# A nanobody against the strands of a Gnk2-homologous domain

An exposed face of β-strands poses a mixed chemical problem: a binder has to cover aliphatic and aromatic side chains while satisfying the polar groups scattered among them. Here that face belonged to the Gnk2-homologous domain of cysteine-rich receptor-like protein kinase 46 from Arabidopsis thaliana. However plausible, the structures and binding effects below were all predicted, not measured.

Target sequence: IDVLGYICNNGTVSNEEAYRRSYQINLDAIRGDMRHVKFGTHEHGDPPERMYVLSQCVSDLSSDECSLCWSRATDLLSQCFPATGGWFHLDGCFVRADNYSF

Starting nanobody: QLQLVESGGGLVQPGGSLRLSCEASGFTFDYSDDGWYRQAPGKQRELVAFILDDGRTAYADSVKGRFTISRDNAKNTVYLQMNSLRPEDTAIYYCAKFVFYYRGGTYDFYYYWGKGTPVTVSS

Predicted complex (target, then binder):
């Protein structure tokens, strides 16, 4: 699955370990949605380490293709740390994360 | 039904400038992100510049400081200003639009590519 482009946010979190826990909890919460409705949002943590995640697949992607694309996009998100998040466009899916509601 | 049309490519000498345009027609959406990509013969397509709906931008390292992406929402047009052009910038340049709609409790997401505009940098 090709990466079409991404931006890591300029802002950073001071407690990277707490933010990585927020990231994992967001992933666990969204995973089922990506297999079924191919769209998921979730938020977790206490400010300033509260992470907000939006994930979406293109409408005609299979559940398996969506899950694979999403997994690769969230791997890119983890590579942005300690950035507050980013925007990740892959061939088939999109992920956005920030430490504020959007 | 939806179209992206690139223009502004051509032949230019090293050190010269070009401005590419990507005009979108037939689109109705809640927001979009846009990008410029390029593909040289025998190479993979690569990201050149990207602009989010909120205006944040990103650039490939090879073009930072020389290229600028911008958008005019009133004209549904995305631009790539290319300065200090080098022979290595020779490629077919494509625009892409990533569009999002809200539809009854869910979001639809699609992306579209233009047909490309060739750019040649040569003396």

Residues were numbered sequentially along each chain, with no antibody scheme. At the start, the binder's CDR2 lay over target I7, N9 and W87, CDR1 met W87 and H89, and CDR3 stretched from target L4 across H89 and F94 to F39. A script made each candidate by mutating the reference, the best design up to that point.

## CDR2 and the middle of CDR3

The first candidate carried R56K, replacing a CDR2 arginine that hydrogen-bonded to target N9 and lay near the like charge of target R96. It was a poorer predicted binder, and its placement on the target was uncertain. Lysine kept the charge, so arginine's reach or hydrogen-bonding geometry probably mattered.

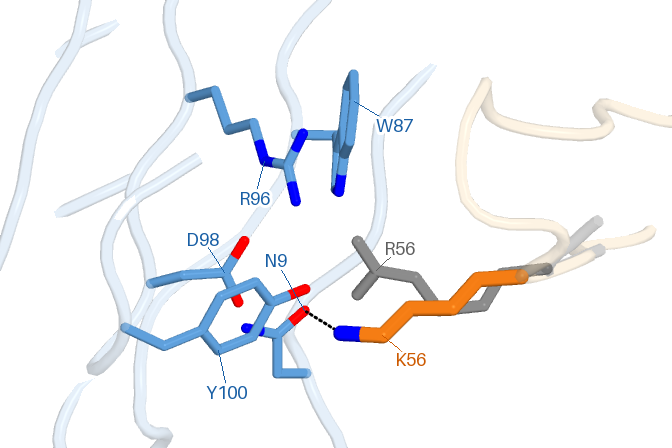
R56K, with the old side chain in gray, the new in orange, and target residues including N9, W87 and R96 in blue. Each close-up shows one of several predicted models, with close polar atoms joined by dashes; the description keeps to bonds found in a majority of the models.

T106V and F109I came together in CDR3. Binder T106 had no stable contact, whereas F109 rested against target Q56, V58, H89, C93 and F94. The pair was predicted to be tolerated, and the reference stayed. Isoleucine retained only target Q56 and F94, while V106 took over target F39 from binder Y107, so gains and losses may have cancelled.

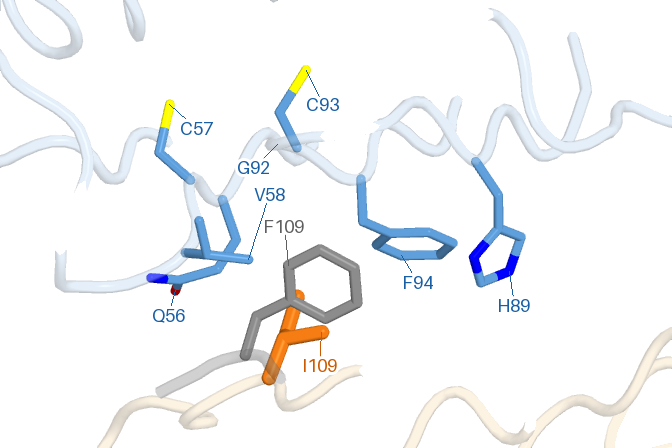
F109I among target Q56, V58, H89, C93 and F94.

Pairing F109I with R56L removed both that ring and the arginine bonded to target N9. This candidate was inferior by the score. No reliable binding geometry emerged, and the contributions of the two mutations could not be separated.

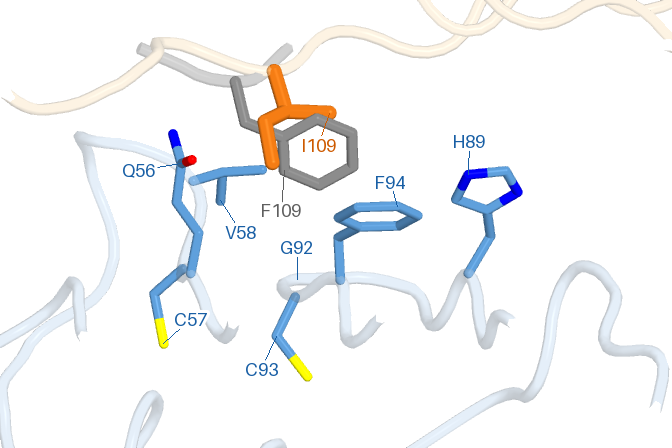
F109I beside target Q56, C57, V58, H89 and F94.

Y107R replaced a CDR3 tyrosine that leaned on target F39 and bonded through its backbone to target Q56. The mutation was predicted to be advantageous and entered the reference. Arginine preserved both interactions and also reached target L54, probably because its long, flexible stem could lie along the hydrophobic patch with the charge left exposed.

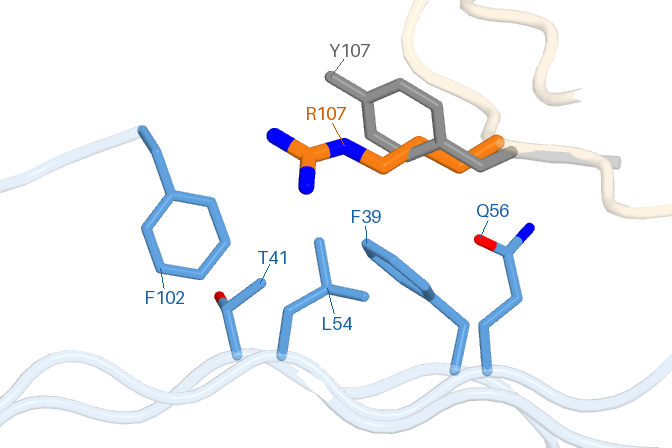
Y107R with target F39, L54, Q56 and F102.

In CDR2, L52I altered the leucine covering target I7 and W87, and R56L removed the arginine, which now touched W87 as well as N9. The score was essentially unchanged, and neither was kept. Isoleucine held the same partners, and L56 settled against target I7. Hydrophobic contact may have compensated for the missing hydrogen bond.

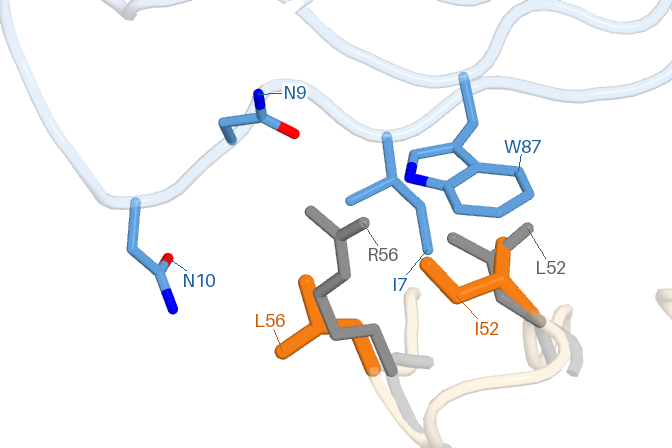
R56L and L52I with target I7, N9, N10 and W87.

A58W enlarged a CDR2 alanine next to target I7, while R107L replaced the arginine lying on target F39 and L54. The result was a poorer predicted binder. Tryptophan found no partner beyond I7, and leucine kept F39 and the backbone bond but lost L54; binder Y110 also left target S59. Shorter reach at 107 was a plausible cause, as was bulk at 58.

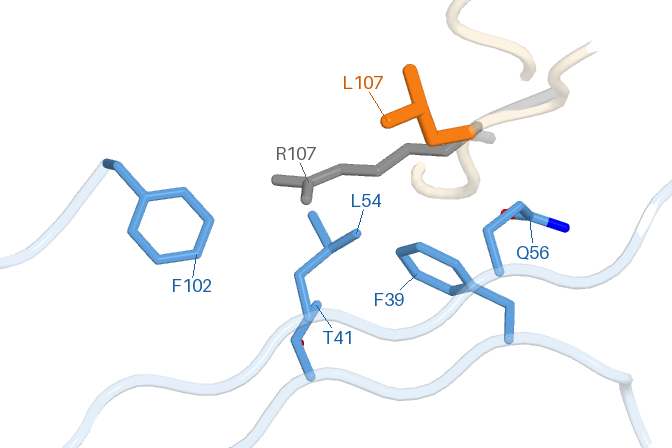
R107L with target F39, T41, L54 and Q56.

## Around target W87 and F94

L52Y and R56M changed the binder residues facing target I7, N9 and W87. They were predicted to be severely damaging, and no dependable complex was obtained. Tyrosine may have been too large for a place that accepted isoleucine, although methionine also gave up the bond to N9.

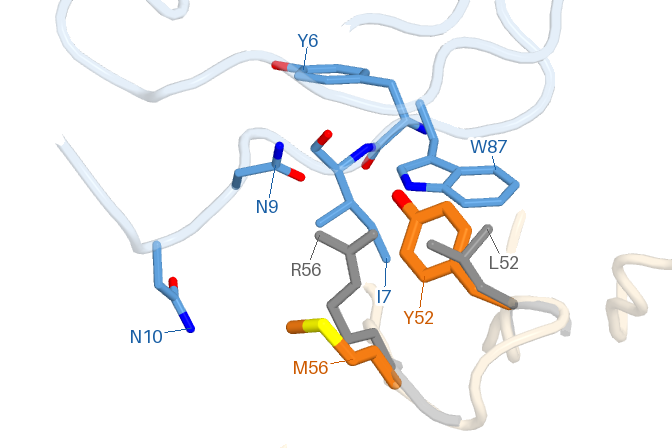
L52Y and R56M laid onto the earlier design's pose, with target I7, N9 and W87.

The next candidate combined R56W, at the contact with target N9 and W87, and F109L, at the ring spanning target Q56 to V58, H89, C93 and F94. By the score it was far inferior. Without a trustworthy pose, crowding by the rigid tryptophan was only one possible explanation.

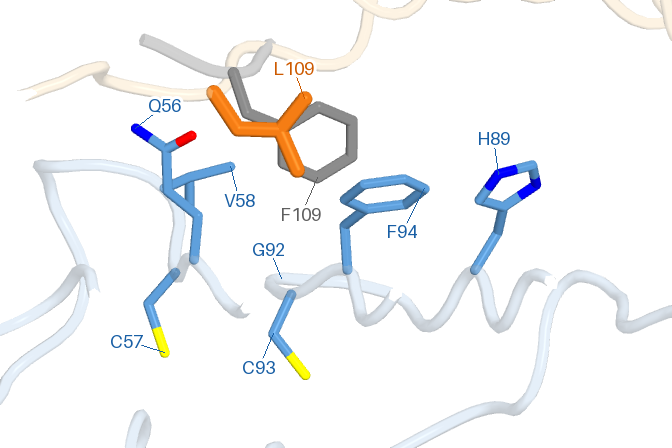
F109L among target Q56, V58, H89, C93 and F94.

L52D put a carboxylate where leucine had covered target I7 and W87, and F109W enlarged the ring beside target V58 and F94. Predicted binding was much poorer, and the nanobody had no well-defined placement. Burying a charge against nonpolar groups is costly, but an oversized ring could equally have been responsible.

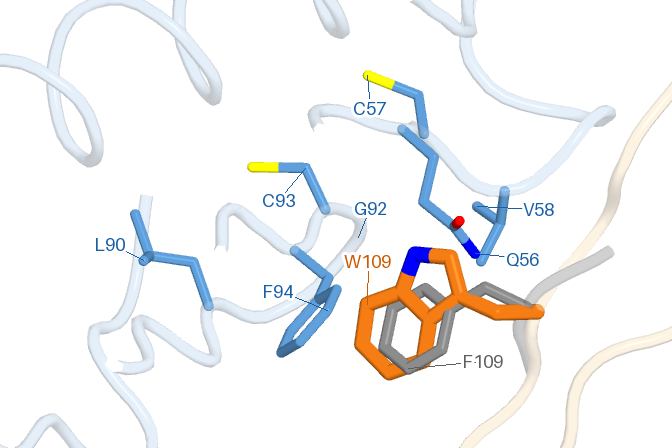
F109W with target Q56, V58, L90, C93 and F94.

## Beside target S59, and over in CDR1

D108E lengthened a CDR3 aspartate that hydrogen-bonded to target S59. It was predicted to be tolerated but was not adopted. Glutamate only grazed target Q56 and S59, suggesting that the original bond contributed little.

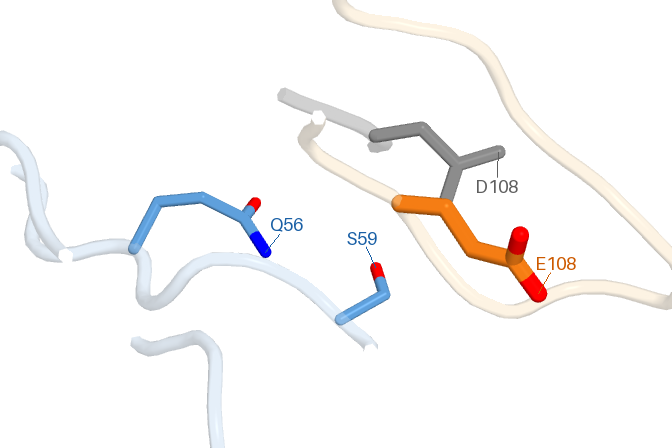
D108E with target Q56 and S59.

Binder Y31 in CDR1 brushed target W87 and F94, and Y31V removed its ring. The candidate scored level with the reference, which was retained. Valine made no lasting contact, so the tyrosine had apparently added little.

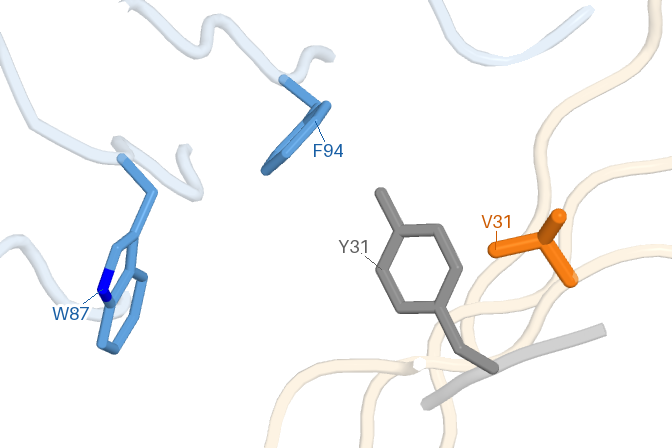
Y31V with target W87 and F94.

## Target H89 and its neighbours

T57Y changed a CDR2 threonine at the fringe of target I7, and F98I replaced a CDR3 ring lying against target L4 and H89. Together they were predicted to be damaging. Tyrosine remained peripheral, while isoleucine kept H89 but lost L4. Binder F109 also left H89, and binder Y111 rearranged its hydrogen bonds, so the smaller residue at 98 may have unsettled the surrounding packing.

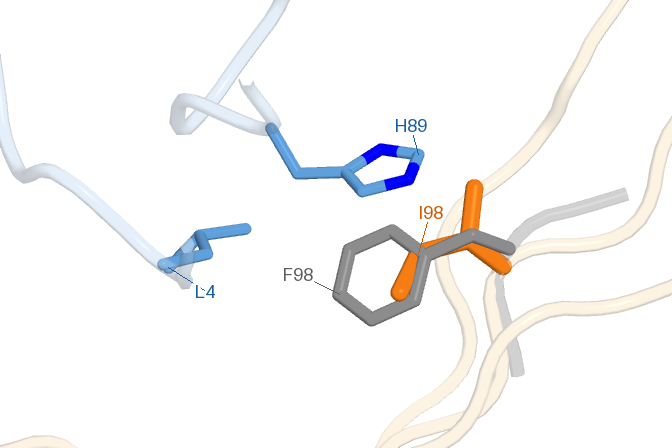
F98I with target L4 and H89.

T57L, at the same fringe position, came with Y111A. That CDR3 tyrosine had contacted target V58 and D91 and hydrogen-bonded to D91 and the G92 backbone. This was a far poorer predicted binder, with no convincing pose. Loss of the ring and hydroxyl seemed the likelier cause, though it was not tested alone.

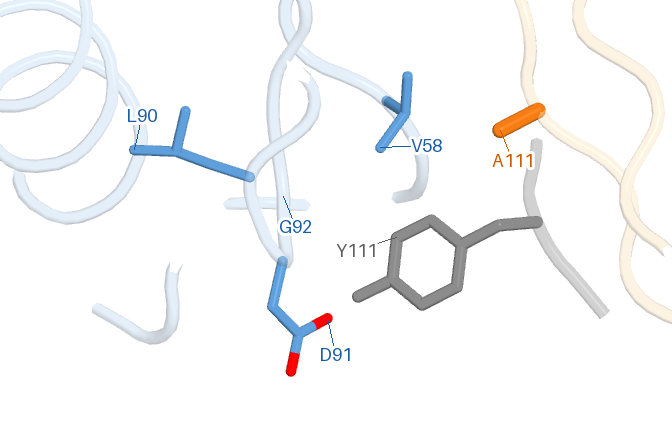
Y111A with target V58, L90, D91 and G92.

D33N neutralized a CDR1 aspartate that touched target W87 and bonded to H89, while F109L replaced the ring on target Q56 to V58, H89, C93 and F94. The candidate was superior by the score, and both mutations joined Y107R in the reference.

Asparagine kept the bond to H89. Leucine covered just Q56 and V58, but its backbone now bonded to target S59, and binder Y111 exchanged its bonds to target D91 and G92 for the backbone of L90 and C93. The smaller side chain may have let CDR3 settle differently, although D33N could have shared the credit. The result also cast suspicion on R56W in the earlier pairing with F109L.

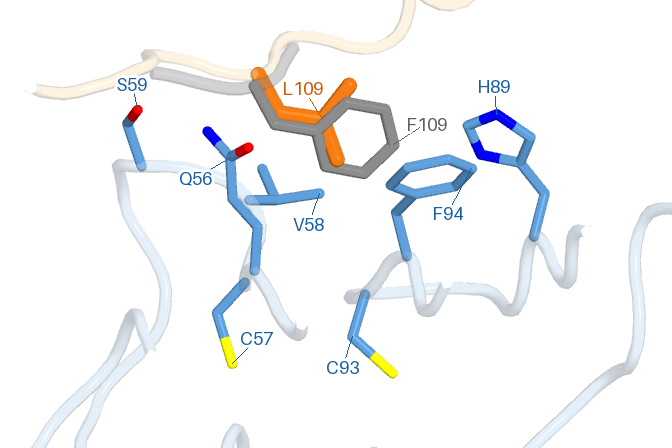
F109L with target Q56, V58, S59, H89 and F94.

## The CDR2 flank and the length of CDR3

R56F exchanged the arginine at target N9 and W87 for an aromatic ring. On its own, it was predicted to be severely damaging. Phenylalanine only skimmed those residues, binder L52 lost target I7, and binder F100 lost target H89. A new salt bridge from binder D54 to target R96 did not compensate. Since leucine had been tolerated here alongside L52I, ring shape probably mattered beyond the lost hydrogen bond.

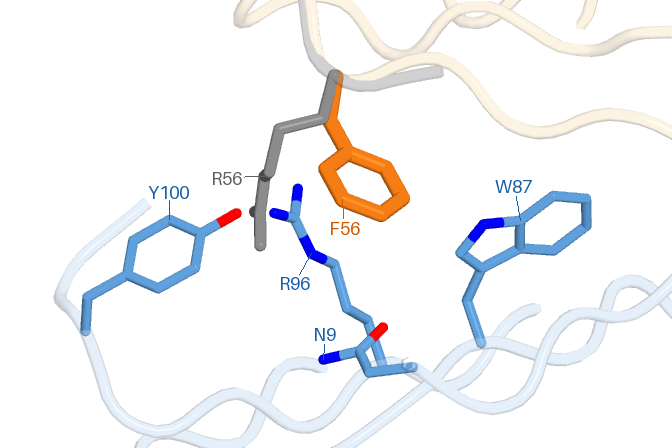
R56F with target N9, W87 and R96, the old binder laid onto the new pose.

L52V shortened the leucine on target I7 and W87. With it, Y111T removed the tyrosine that lay against target L4, V58 and D91 and bonded to H89 and the L90 and C93 backbone. The candidate was far inferior by the score. Valine kept both partners, but threonine had no persistent contact, and binder residues 108 and 109 lost their bonds to target S59. This again pointed to the tyrosine as an anchor for the loop.

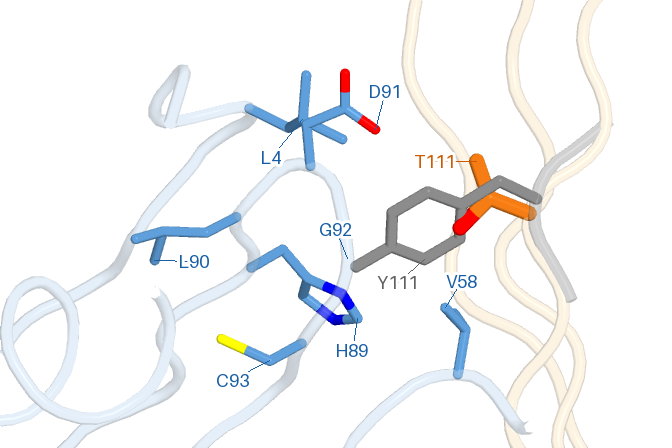
Y111T with target L4, V58, H89, L90, D91 and C93.

D108E and L109F changed two binder residues bonded to target S59, the leucine also touching Q56 and V58. They gave a poorer predicted binder. The restored ring regained target H89, C93 and F94, but the S59 bonds disappeared, as did those from binder Y111 to target L90 and C93. D108E had been neutral earlier, so phenylalanine was the likelier cause, perhaps by shifting the loop.

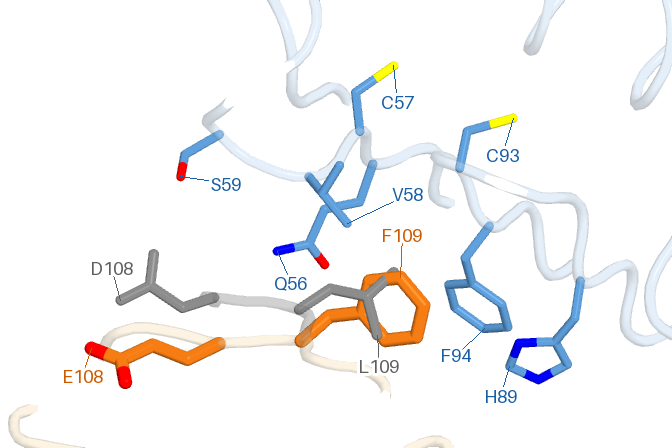
L109F and D108E with target Q56, V58, S59, H89 and F94.

T57G removed the side chain near target I7, and F98N put an amide in place of the ring on target L4 and H89. The predicted damage was large, and the binding mode was unresolved. As with F98I, lost cover over L4 was a reasonable inference, though glycine might also have loosened CDR2.

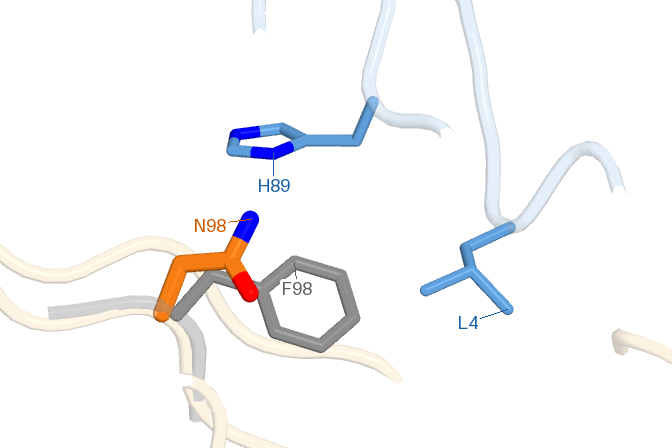
F98N laid onto the earlier design's pose, with target L4 and H89.

D34E in CDR1 and T106P in CDR3 altered residues with no regular target contact. The pair was predicted to be advantageous and was carried forward. Neither new side chain engaged the target, but binder F50 gained target G5, R56 gained I7, and F100 moved from H89 to W87, while some bonding to target S59 was lost. Proline may have stiffened the loop, but the contacts did not clearly explain the gain, and neither mutation was isolated.

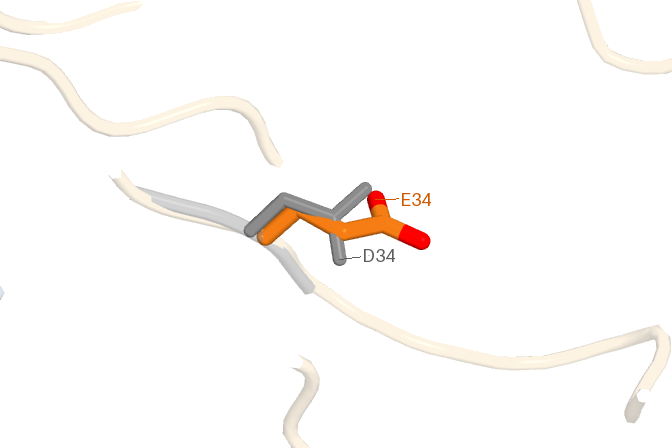
D34E, with no target residue close enough to be drawn.

## The whole interface

That candidate was the best overall. Carrying D33N, D34E, T106P, Y107R and F109L, it was a far better predicted binder than the start, with a confidently modelled interface.

Final nanobody: QLQLVESGGGLVQPGGSLRLSCEASGFTFDYSNEGWYRQAPGKQRELVAFILDDGRTAYADSVKGRFTISRDNAKNTVYLQMNSLRPEDTAIYYCAKFVFYYRGGPRDLYYYWGKGTPVTVSS

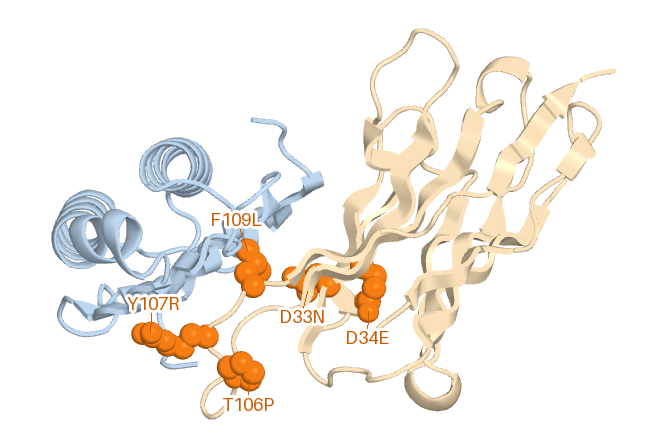
The final complex, with the target in pale blue, the binder in pale orange and the side chains that differ from the start as orange spheres.

The predictions favored aromatic cover over target L4 and H89, supplied by binder F98 and by Y111, which also bonded to the target backbone. Around this core, binder N33 bonded to H89 and binder F100 covered target W87 and F94. The framework contributed too, with Y37 and W113 on target L4 and R45 forming a salt bridge to target D91.

In CDR3, they favored a long arginine at 107 beside target F39, and leucine at 109, together with N33, over the original phenylalanine. Binder E34 and P106 helped as a pair without steady contacts of their own. In CDR2, the preference was for a medium aliphatic residue at 52 against target I7 and W87, and for arginine at 56 toward target N9, with leucine tolerated alongside I52.

The clearest thing to avoid was an aromatic ring at binder 56, and lysine there was also disfavored. On the weaker evidence of paired mutations, the predictions also argued against charge or a ring at 52, tryptophan at 109, and smaller, nonaromatic side chains at 98 or 111.